# Designing a minibinder against L-2,4-diaminobutyric acid acetyltransferase

The target is bacterial L-2,4-diaminobutyric acid acetyltransferase.

Target sequence: MLDLNSAYSYLLLTKYYCDTCVVAEADGKIVGFVSAFQPPRQAEVIFVWQVAVDEEFRRRRLGLNMLKHLLAREICSNCRYLELTVNPSNHAAFNLYYQLAHDLKTSCVEEECFPSRLFPGEKHEEEVMLRIGPLI

Starting binder sequence: NEYRIRDVGGSIFSRLSISQYLSLFEFLFKVSVDALRKSGLSDEEVARREAALRAQMEENKETVRSL

Co-folded model of the target and the binder:
């Protein structure tokens, strides 16, 4: 199910990948968060790990706007593809990323990535890769 | 109603403040609980998983308060 990672993981992310992480704030509180990184041997790719949006802001295009903000940063100026993985049942994520590709006038391509058998123990859906690009 | 999007870092000393980490952990907890409550799991299973998420949130908050 949905897990909250340890403080260590967020401290590590904000120390080493701060340039590809985004927050949204309202009334002094965080209401949106994106964590992402450029894979070490694929500098033209930005991989999005987490996108979290407060429910009250979902109809305000906050998820879409945070991803556009990320792609507009100088560190992403050479990015040709945005990649992420989603569970097939996560329709909201699919809608978000297909809308992003549409807004960017590019493609969203699906391919197999991490099959369910890689996740022993608890039930875990496969993770399907979404690749958005080419980005200009 | 208004929100402001910003970068996490921006200088050699920029990262989230302690209060921003606290806000982040509470926010992530809220998002996870909202998803859990829409999952179709029984009320009893939701309560157990929510308790585990709350424990993780509180541990995370304690960790960053020591910074």
């Amino acid at each position: 199910m949905l897990d909250l990672n340890s403080a260590y993981s967020y401290l590590l992310l904000t120390k080493y990948y701060c340039d590809t992480c985004v927050v949204a704030e309202a009334d002094g509180k965080i209401v949106g968060f994106v964590s992402a990184f450029q894979p070490p041997r694929q500098a033209e790719v930005i991989f999005v790990w987490q996108v979290a949006v407060d429910e009250e802001f979902r109809r305000r295009r906050l998820g879409l706007n945070m991803l556009k903000h990320l792609l507009a940063r100088e560190i992403c100026s050479n990015c040709r593809y945005l990649e992420l993985t989603v569970n097939p049942s996560n329709h909201a994520a699919f809608n978000l990323y297909y809308q992003l590709a549409h807004d960017l006038k590019t493609s969203c391509v699906e391919e197999e990535c991490f099959p369910s058998r890689l996740f022993p123990g608890e039930k875990h859906e496969e993770e399907v890769m979404l690749r958005i690009g080419p980005l200009i | 109603n208004e929100y402001r999007i910003r970068d996490v870092g921006g200088s050699i000393f920029s990262r989230l403040s302690i209060s921003q980490y606290l806000s982040l952990f509470e926010f992530l907890f809220k998002v996870s609980v909202d998803a859990l409550r829409k999952s179709g799991l029984s009320d009893e299973e939701v309560a157990r998983r929510e308790a585990a998420l709350r424990a993780q949130m509180e541990e995370n908050k304690e960790t960053v308060r020591s910074l």

All structures and changes in binding described here are computed, not measured.

## Design 1: I5M

In the starting binder, our first template, Ile5 sits on the strand and packs against target Leu62, Asn65, Met66 and His69. Replacing it with methionine is predicted to make for an essentially unchanged binder. Met5, also hydrophobic, covers the same patch, although three nearby hydrogen bonds disappear. The template keeps Ile5.

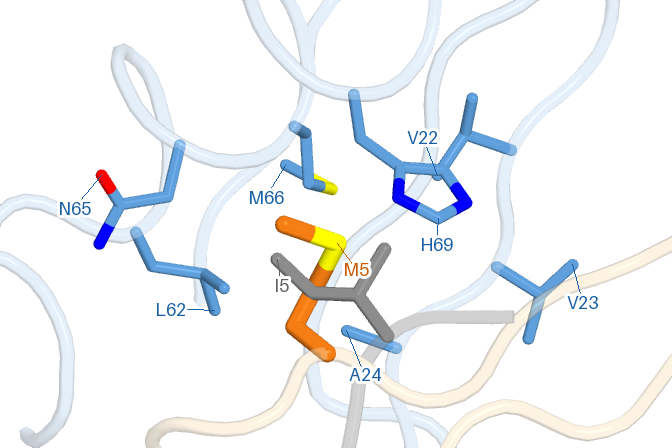
I5M, with the old side chain gray, the new one orange and target residues, including Leu62, Met66 and His69, blue. Each close-up shows one of several predicted models, with close polar atoms joined by dashes; a bond that most other predictions lack is treated as absent in the text.

## Design 2: N1D

The binder's N-terminal Asn1 rests on target Arg60 and makes a backbone hydrogen bond to it. N1D likely leaves complex formation unaffected, as modelled. Asp1 finds no stable partner, suggesting that these terminal contacts contribute little. Asn1 stays.

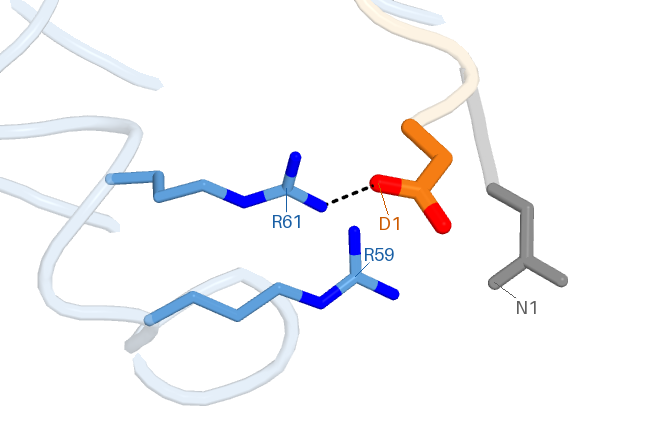
N1D near target Arg59 and Arg61, with the old binder superposed on the new pose.

## Design 3: F27L

Phe27, on the binder's first helix, lies across target Ile30, Val31, Gly32, Ala52, Val53 and Asp54. With leucine here, the interaction is predicted to be favored, and this becomes the template.

Leu27 keeps all those partners except Val53. Meanwhile, binder Gln20 reaches target Ile30, and binder Asp34 and Arg49 form salt bridges to target Arg58 and Glu122, respectively, while binder Lys38 loses its bridge to target Glu55. The smaller hydrophobe may let the helix settle better against the target's strands.

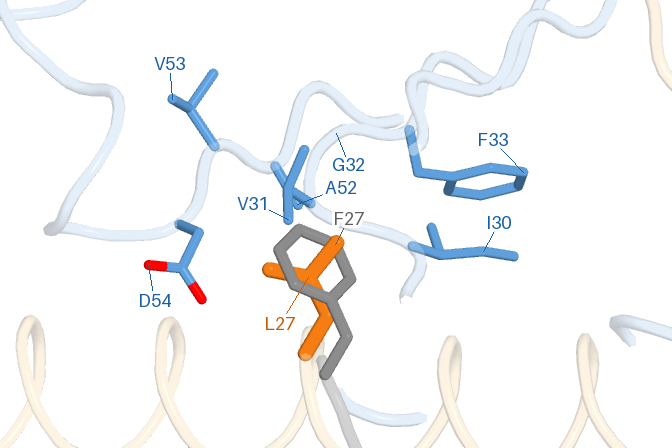
F27L against target Ile30 to Phe33 and Ala52 to Asp54.

## Design 4: L27Q

Glutamine now replaces that leucine, which touches target Ile30, Val31, Gly32, Ala52 and Asp54. The replacement is predicted to be strongly unfavorable for binding. Gln27 hydrogen-bonds to the target backbone at Val31 and Ala52 but packs only against Ile30 and Val31. Those bonds probably cannot repay the lost packing and the cost of stripping water from an amide. Leu27 stays.

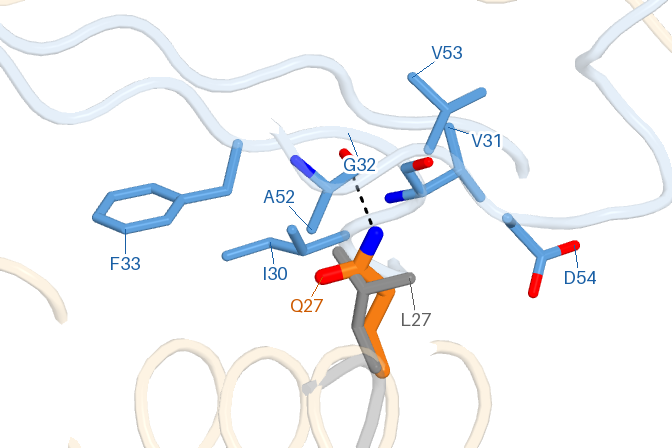
L27Q beside target Ile30, Val31 and Ala52.

## Design 5: Y21W + L27F + D34T

Along the first helix, Tyr21 touches target Leu11 and hydrogen-bonds to Thr14, Leu27 covers the target's strands, and Asp34 pairs with target Arg58 close to Glu55. With all three replaced, predicted binding is worse, so the template stands.

Trp21 packs against target Tyr10, Leu11 and Thr14 without the hydrogen bond, Phe27 regains target Val53, and Thr34 loses the salt bridge. Design 3 implicates the return to phenylalanine, but the other replacements may contribute.

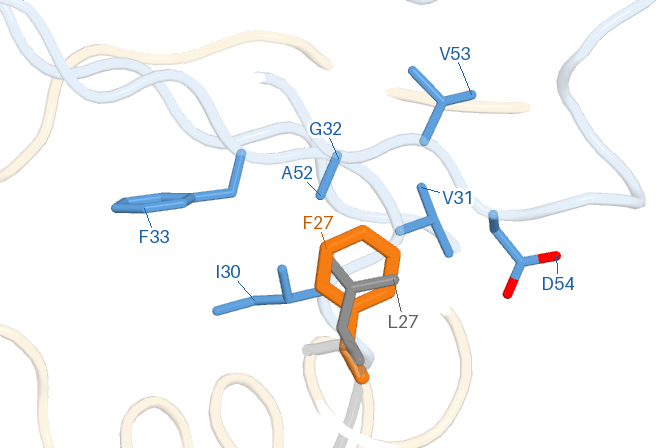
L27F among target Ile30, Ala52 and Val53.

## Design 6: M57F

Met57, on the binder's second helix, only grazes target Leu4. Phenylalanine is expected to make for an equivalent binder. Its ring stays just as peripheral, which may explain the indifference, although binder Phe29 now reaches target Leu4. Met57 is retained.

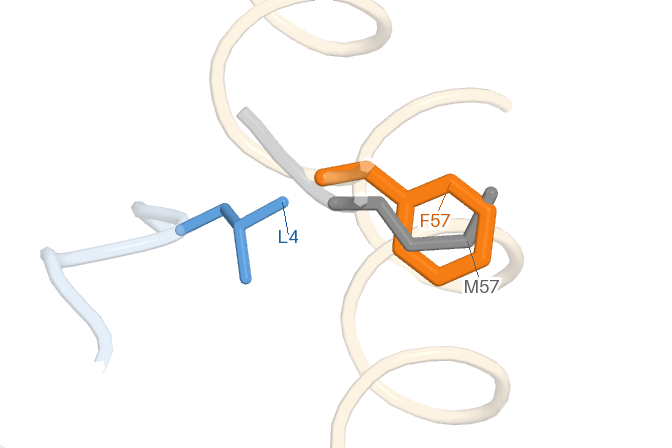
M57F near target Leu4.

## Design 7: R4Y + Q20R + Y21K

Binder Arg4 pairs backbones with target Glu25, Gln20 contacts target Glu25 and Ile30, and Tyr21 engages target Leu11 and Thr14. Together, the replacements likely disfavor complex formation in the model, and they are dropped.

Tyr4 preserves the backbone bond and Arg20 gains a salt bridge to target Glu25, but Lys21 makes no lasting contact. Losing the ring and hydroxyl of Tyr21 is a plausible cause, though it is not tested alone.

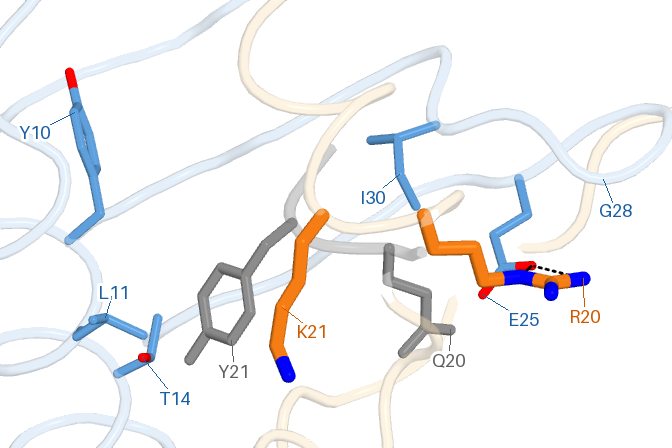
Q20R and Y21K with target Leu11, Thr14, Glu25 and Ile30.

## Design 8: L24F

Leu24, on the first helix, packs against target Phe33. Under L24F, the modelled interaction is disfavored. Phe24 adds contacts with target Tyr10 and Ile30, while binder Leu36 loses target Met1. The bulkier ring may nudge the helix out of place, so touching more residues need not mean fitting better. Leu24 stays.

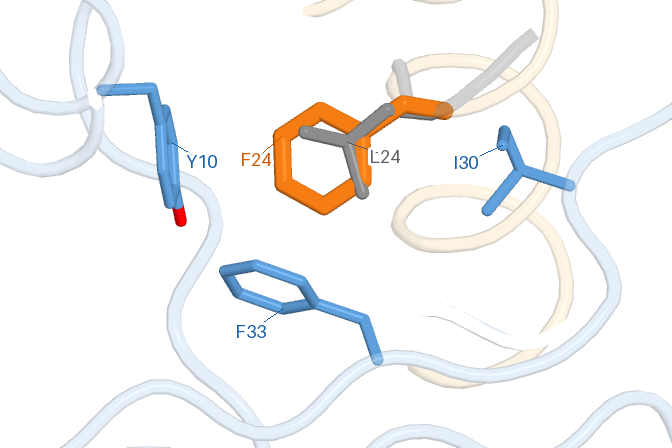
L24F among target Tyr10, Ile30 and Phe33.

## Design 9: I5L + L27F + S39N

Binder Ile5 covers the target patch around Met66, Leu27 lies on the target's strands, and loop residue Ser39 brushes target Met1. This combination is computed to be unfavorable for binding and is set aside.

Leu5 trades target Leu62 for Ala24, Asn39 packs against target Met1, and Phe27 again reaches target Val53. The bridge from binder Asp34 to target Arg58 disappears. Reversing F27L could account for the decline.

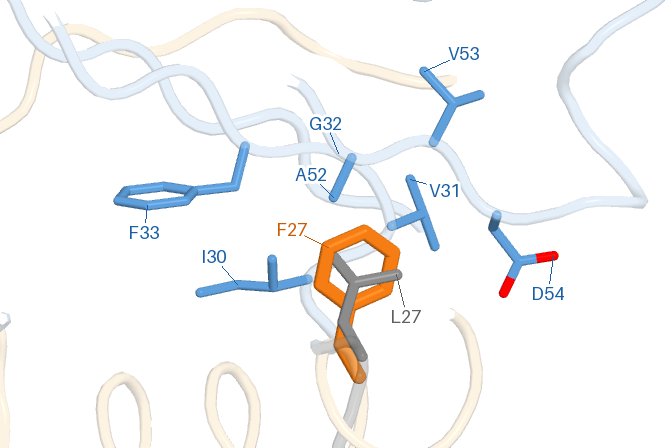
L27F over target Val31, Gly32 and Val53.

## Design 10: D7P + S14G + R15G

Asp7, at the end of the binder's strand, hydrogen-bonds to target His69 and forms a salt bridge with Arg73. Binder loop residues Ser14 and Arg15 have no regular partners. Under these replacements, predicted binding is better, and all three enter the template.

Pro7 and Gly15 only skim the target, but Gly14 makes a backbone hydrogen bond to target Thr14. Glycines may let the loop bend closer, proline may stiffen the strand's end, and removing Arg15 may ease repulsion from target Lys15, its neighbor in the starting complex. These contributions cannot be separated.

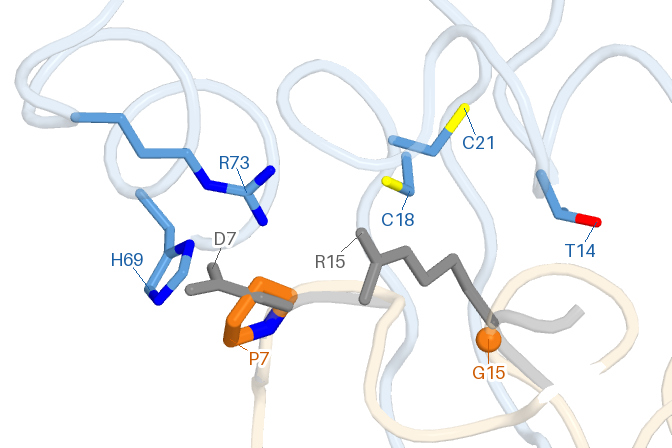
D7P and R15G with target Thr14, Cys21, His69 and Arg73.

## Design 11: G9R

Gly9, in the same loop, has no persistent target contact. Arginine is predicted to make for an unchanged binder. Arg9 also finds no partner and probably faces solvent, although binder Ile12 and Leu16 pick up contacts. Gly9 remains.

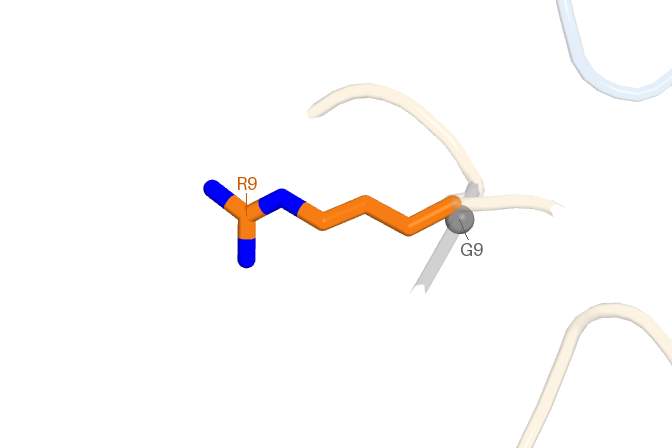
G9R, with no target residue near enough to show.

## Design 12: K30H

Lys30, on the first helix, forms a salt bridge with target Asp54. K30H is expected to leave complex formation unaffected. His30 loses the contact, suggesting that this ion pair is worth little, as is common where water competes. The template keeps lysine.

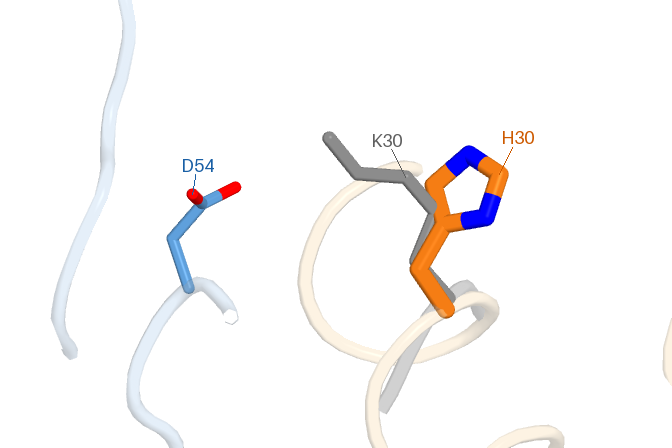
K30H beside target Asp54.

## Design 13: M57K

Binder Met57, at the fringe of target Leu4, now becomes lysine. The predicted interaction is unaffected, and Met57 stays. Lys57 hardly reaches Leu4 either. Tolerance of both a ring and a charge suggests that this position lies outside the working interface.

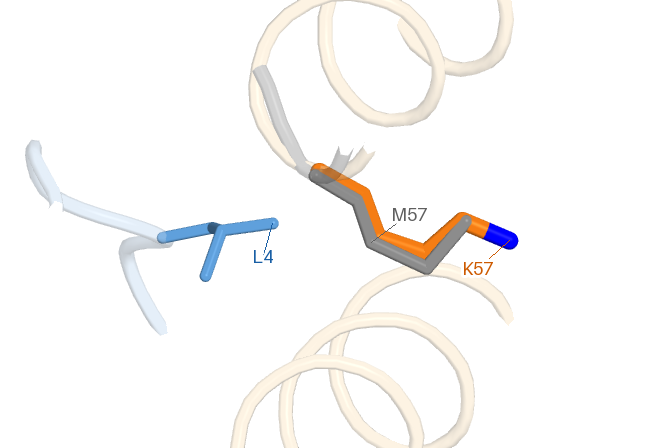
M57K near target Leu4.

## Design 14: V8A

Val8, just beyond the binder's strand, packs against target Thr14, Cys18 and Cys21. V8A is computed to be neutral for binding and is not adopted. Ala8 touches target Cys21 and Val22 and pairs backbones with Cys21, perhaps offsetting its lost bulk.

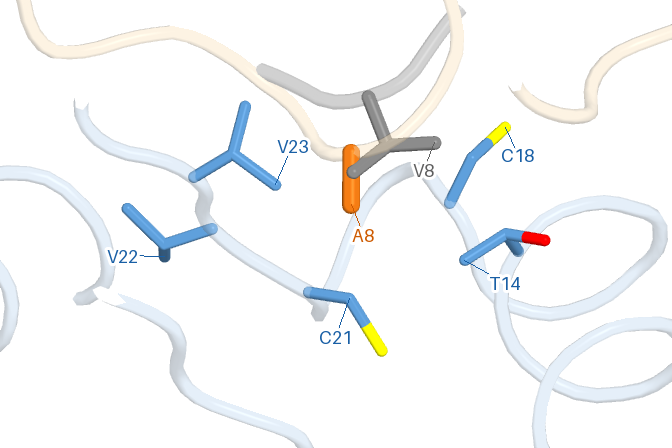
V8A among target Thr14, Cys18, Cys21 and Val22.

## Design 15: E2D + G14D + L16F

In the binder's loops, Glu2 lightly contacts target Glu25 and Ala26, Gly14 bonds to target Thr14, and Leu16 brushes target Thr14, Val23 and Ile30. With these replacements, modelled binding is worse, and none is kept.

Asp2 gains a salt bridge to target Arg60 and Phe16 packs more fully, but Asp14 loses the backbone bond. This fits a useful role for Gly14 without proving it.

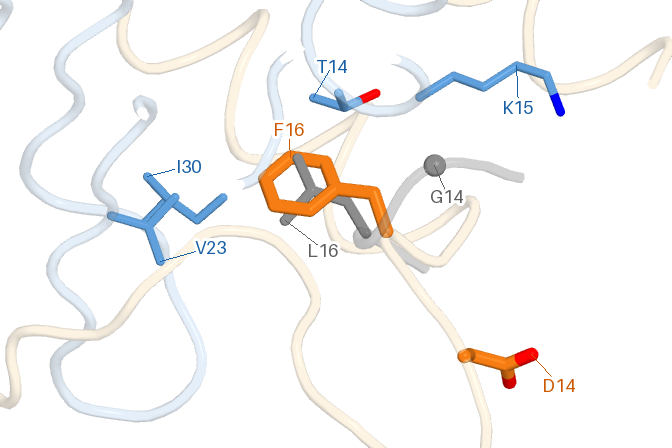
L16F and G14D with target Thr14, Lys15, Val23 and Ile30.

## Design 16: I5F + Q20E + A35E

Binder Ile5 occupies the patch around target Met66, while on the first helix Gln20 hydrogen-bonds to target Glu25 and Ala35 grazes target Met1. The combination makes for a comparable binder in the prediction, so the template stands.

Phe5 exchanges target Leu62 for Val22 and Ala24, and Glu20 loses the hydrogen bond. Glu35 packs against target Met1 and bonds to the backbone of Leu2. Gains and losses may cancel.

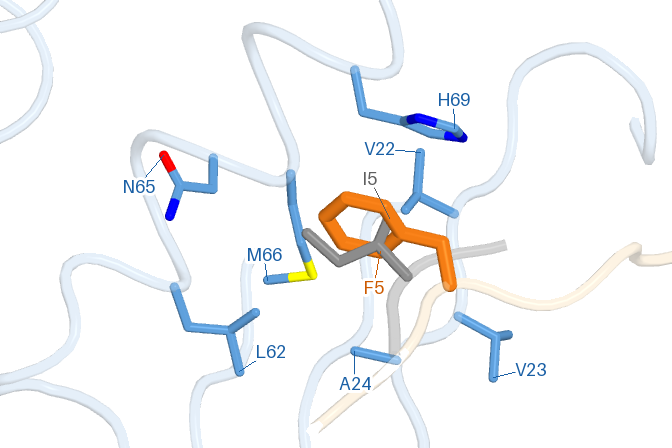
I5F among target Val22, Ala24, Met66 and His69.

## Design 17: Y3V + V8A + A35E

Near the binder's N-terminus, Tyr3 lies against target Phe57, Arg60 and Leu62, hydrogen-bonding to Asn65 and the Arg60 backbone. Binder Val8 sits against target Thr14, Cys18 and Cys21, and Ala35 near target Met1. The set is predicted to be neutral for binding and is not carried forward.

Val3 retains only target Phe57, while Ala8 bonds to the target backbone at Cys18 and Cys21, and Glu35 does so at Leu2. Either these bonds compensate, or Tyr3 matters less than its contacts suggest.

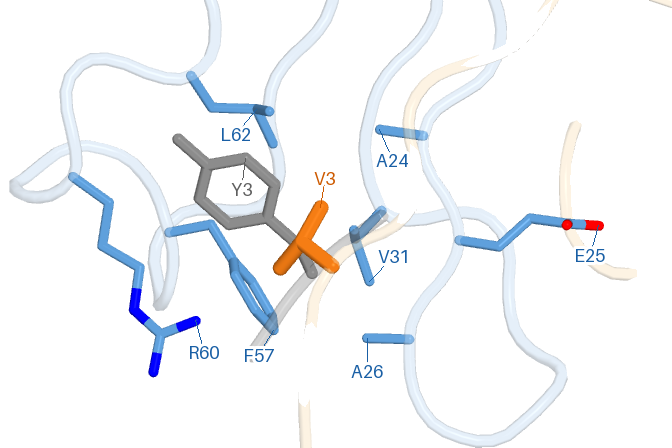
Y3V beside target Phe57, Arg60 and Leu62.

## Design 18: S23D + F25W + L28Y

On the first helix, Ser23 bonds to the backbone of target Ile30, Phe25 packs against target Ala7 and Tyr10, and Leu28 against target Leu4 and Tyr10. In this variant, the interaction is predicted to be strongly disfavored, and the template is retained.

Asp23 loses the hydrogen bond. Trp25 now lies along target Asn5 to Ala7 and Tyr28 against target Asn5, so neither holds target Tyr10. Binder Tyr21 loses its contacts too. The larger rings may displace the helix, though no single replacement can be blamed.

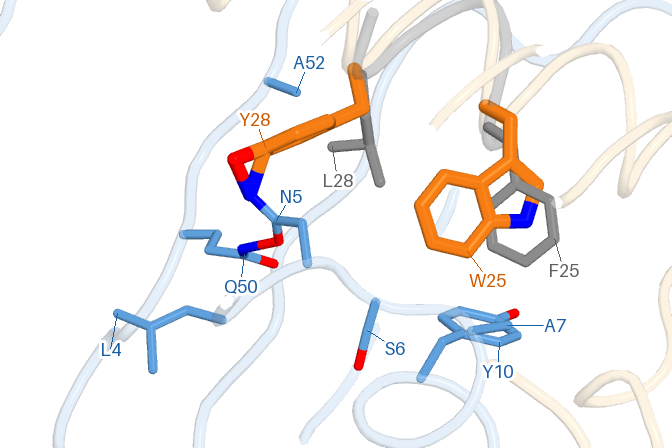
L28Y and F25W with target Leu4, Asn5, Ala7 and Tyr10.

## The final binder: D7P + S14G + R15G + F27L

Design 10 is the best overall, with far better predicted binding than the start and a confidently modelled interface.

Final sequence: NEYRIRPVGGSIFGGLSISQYLSLFELLFKVSVDALRKSGLSDEEVARREAALRAQMEENKETVRSL

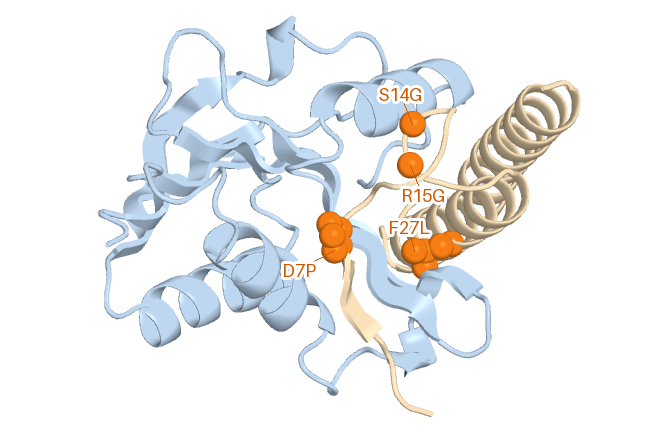
The final complex, with the target pale blue, the binder pale orange and side chains that differ from the start as orange spheres.

## What this target wants

The predictions favor a first helix with a closely fitted hydrophobic face. The clearest evidence is at binder positions 24 and 27, where leucine outperforms phenylalanine, and glutamine at 27 is very costly. Combined replacements also support keeping Tyr21, Phe25 and Leu28 against the target's N-terminal region, and a small hydrogen-bonding serine at 23.

The binder's strand pairs with the target backbone at Val23 and Glu25 and presents a hydrophobe at position 5, where isoleucine and methionine serve about equally. Beyond it, Pro7, Gly14 and Gly15 are favored as a set. Binder positions 1, 8, 9, 30 and 57 tolerate the replacements tried.

The predictions argue against enlarging the helix's contact residues or making its hydrophobic ones polar, even when doing so adds contacts or hydrogen bonds.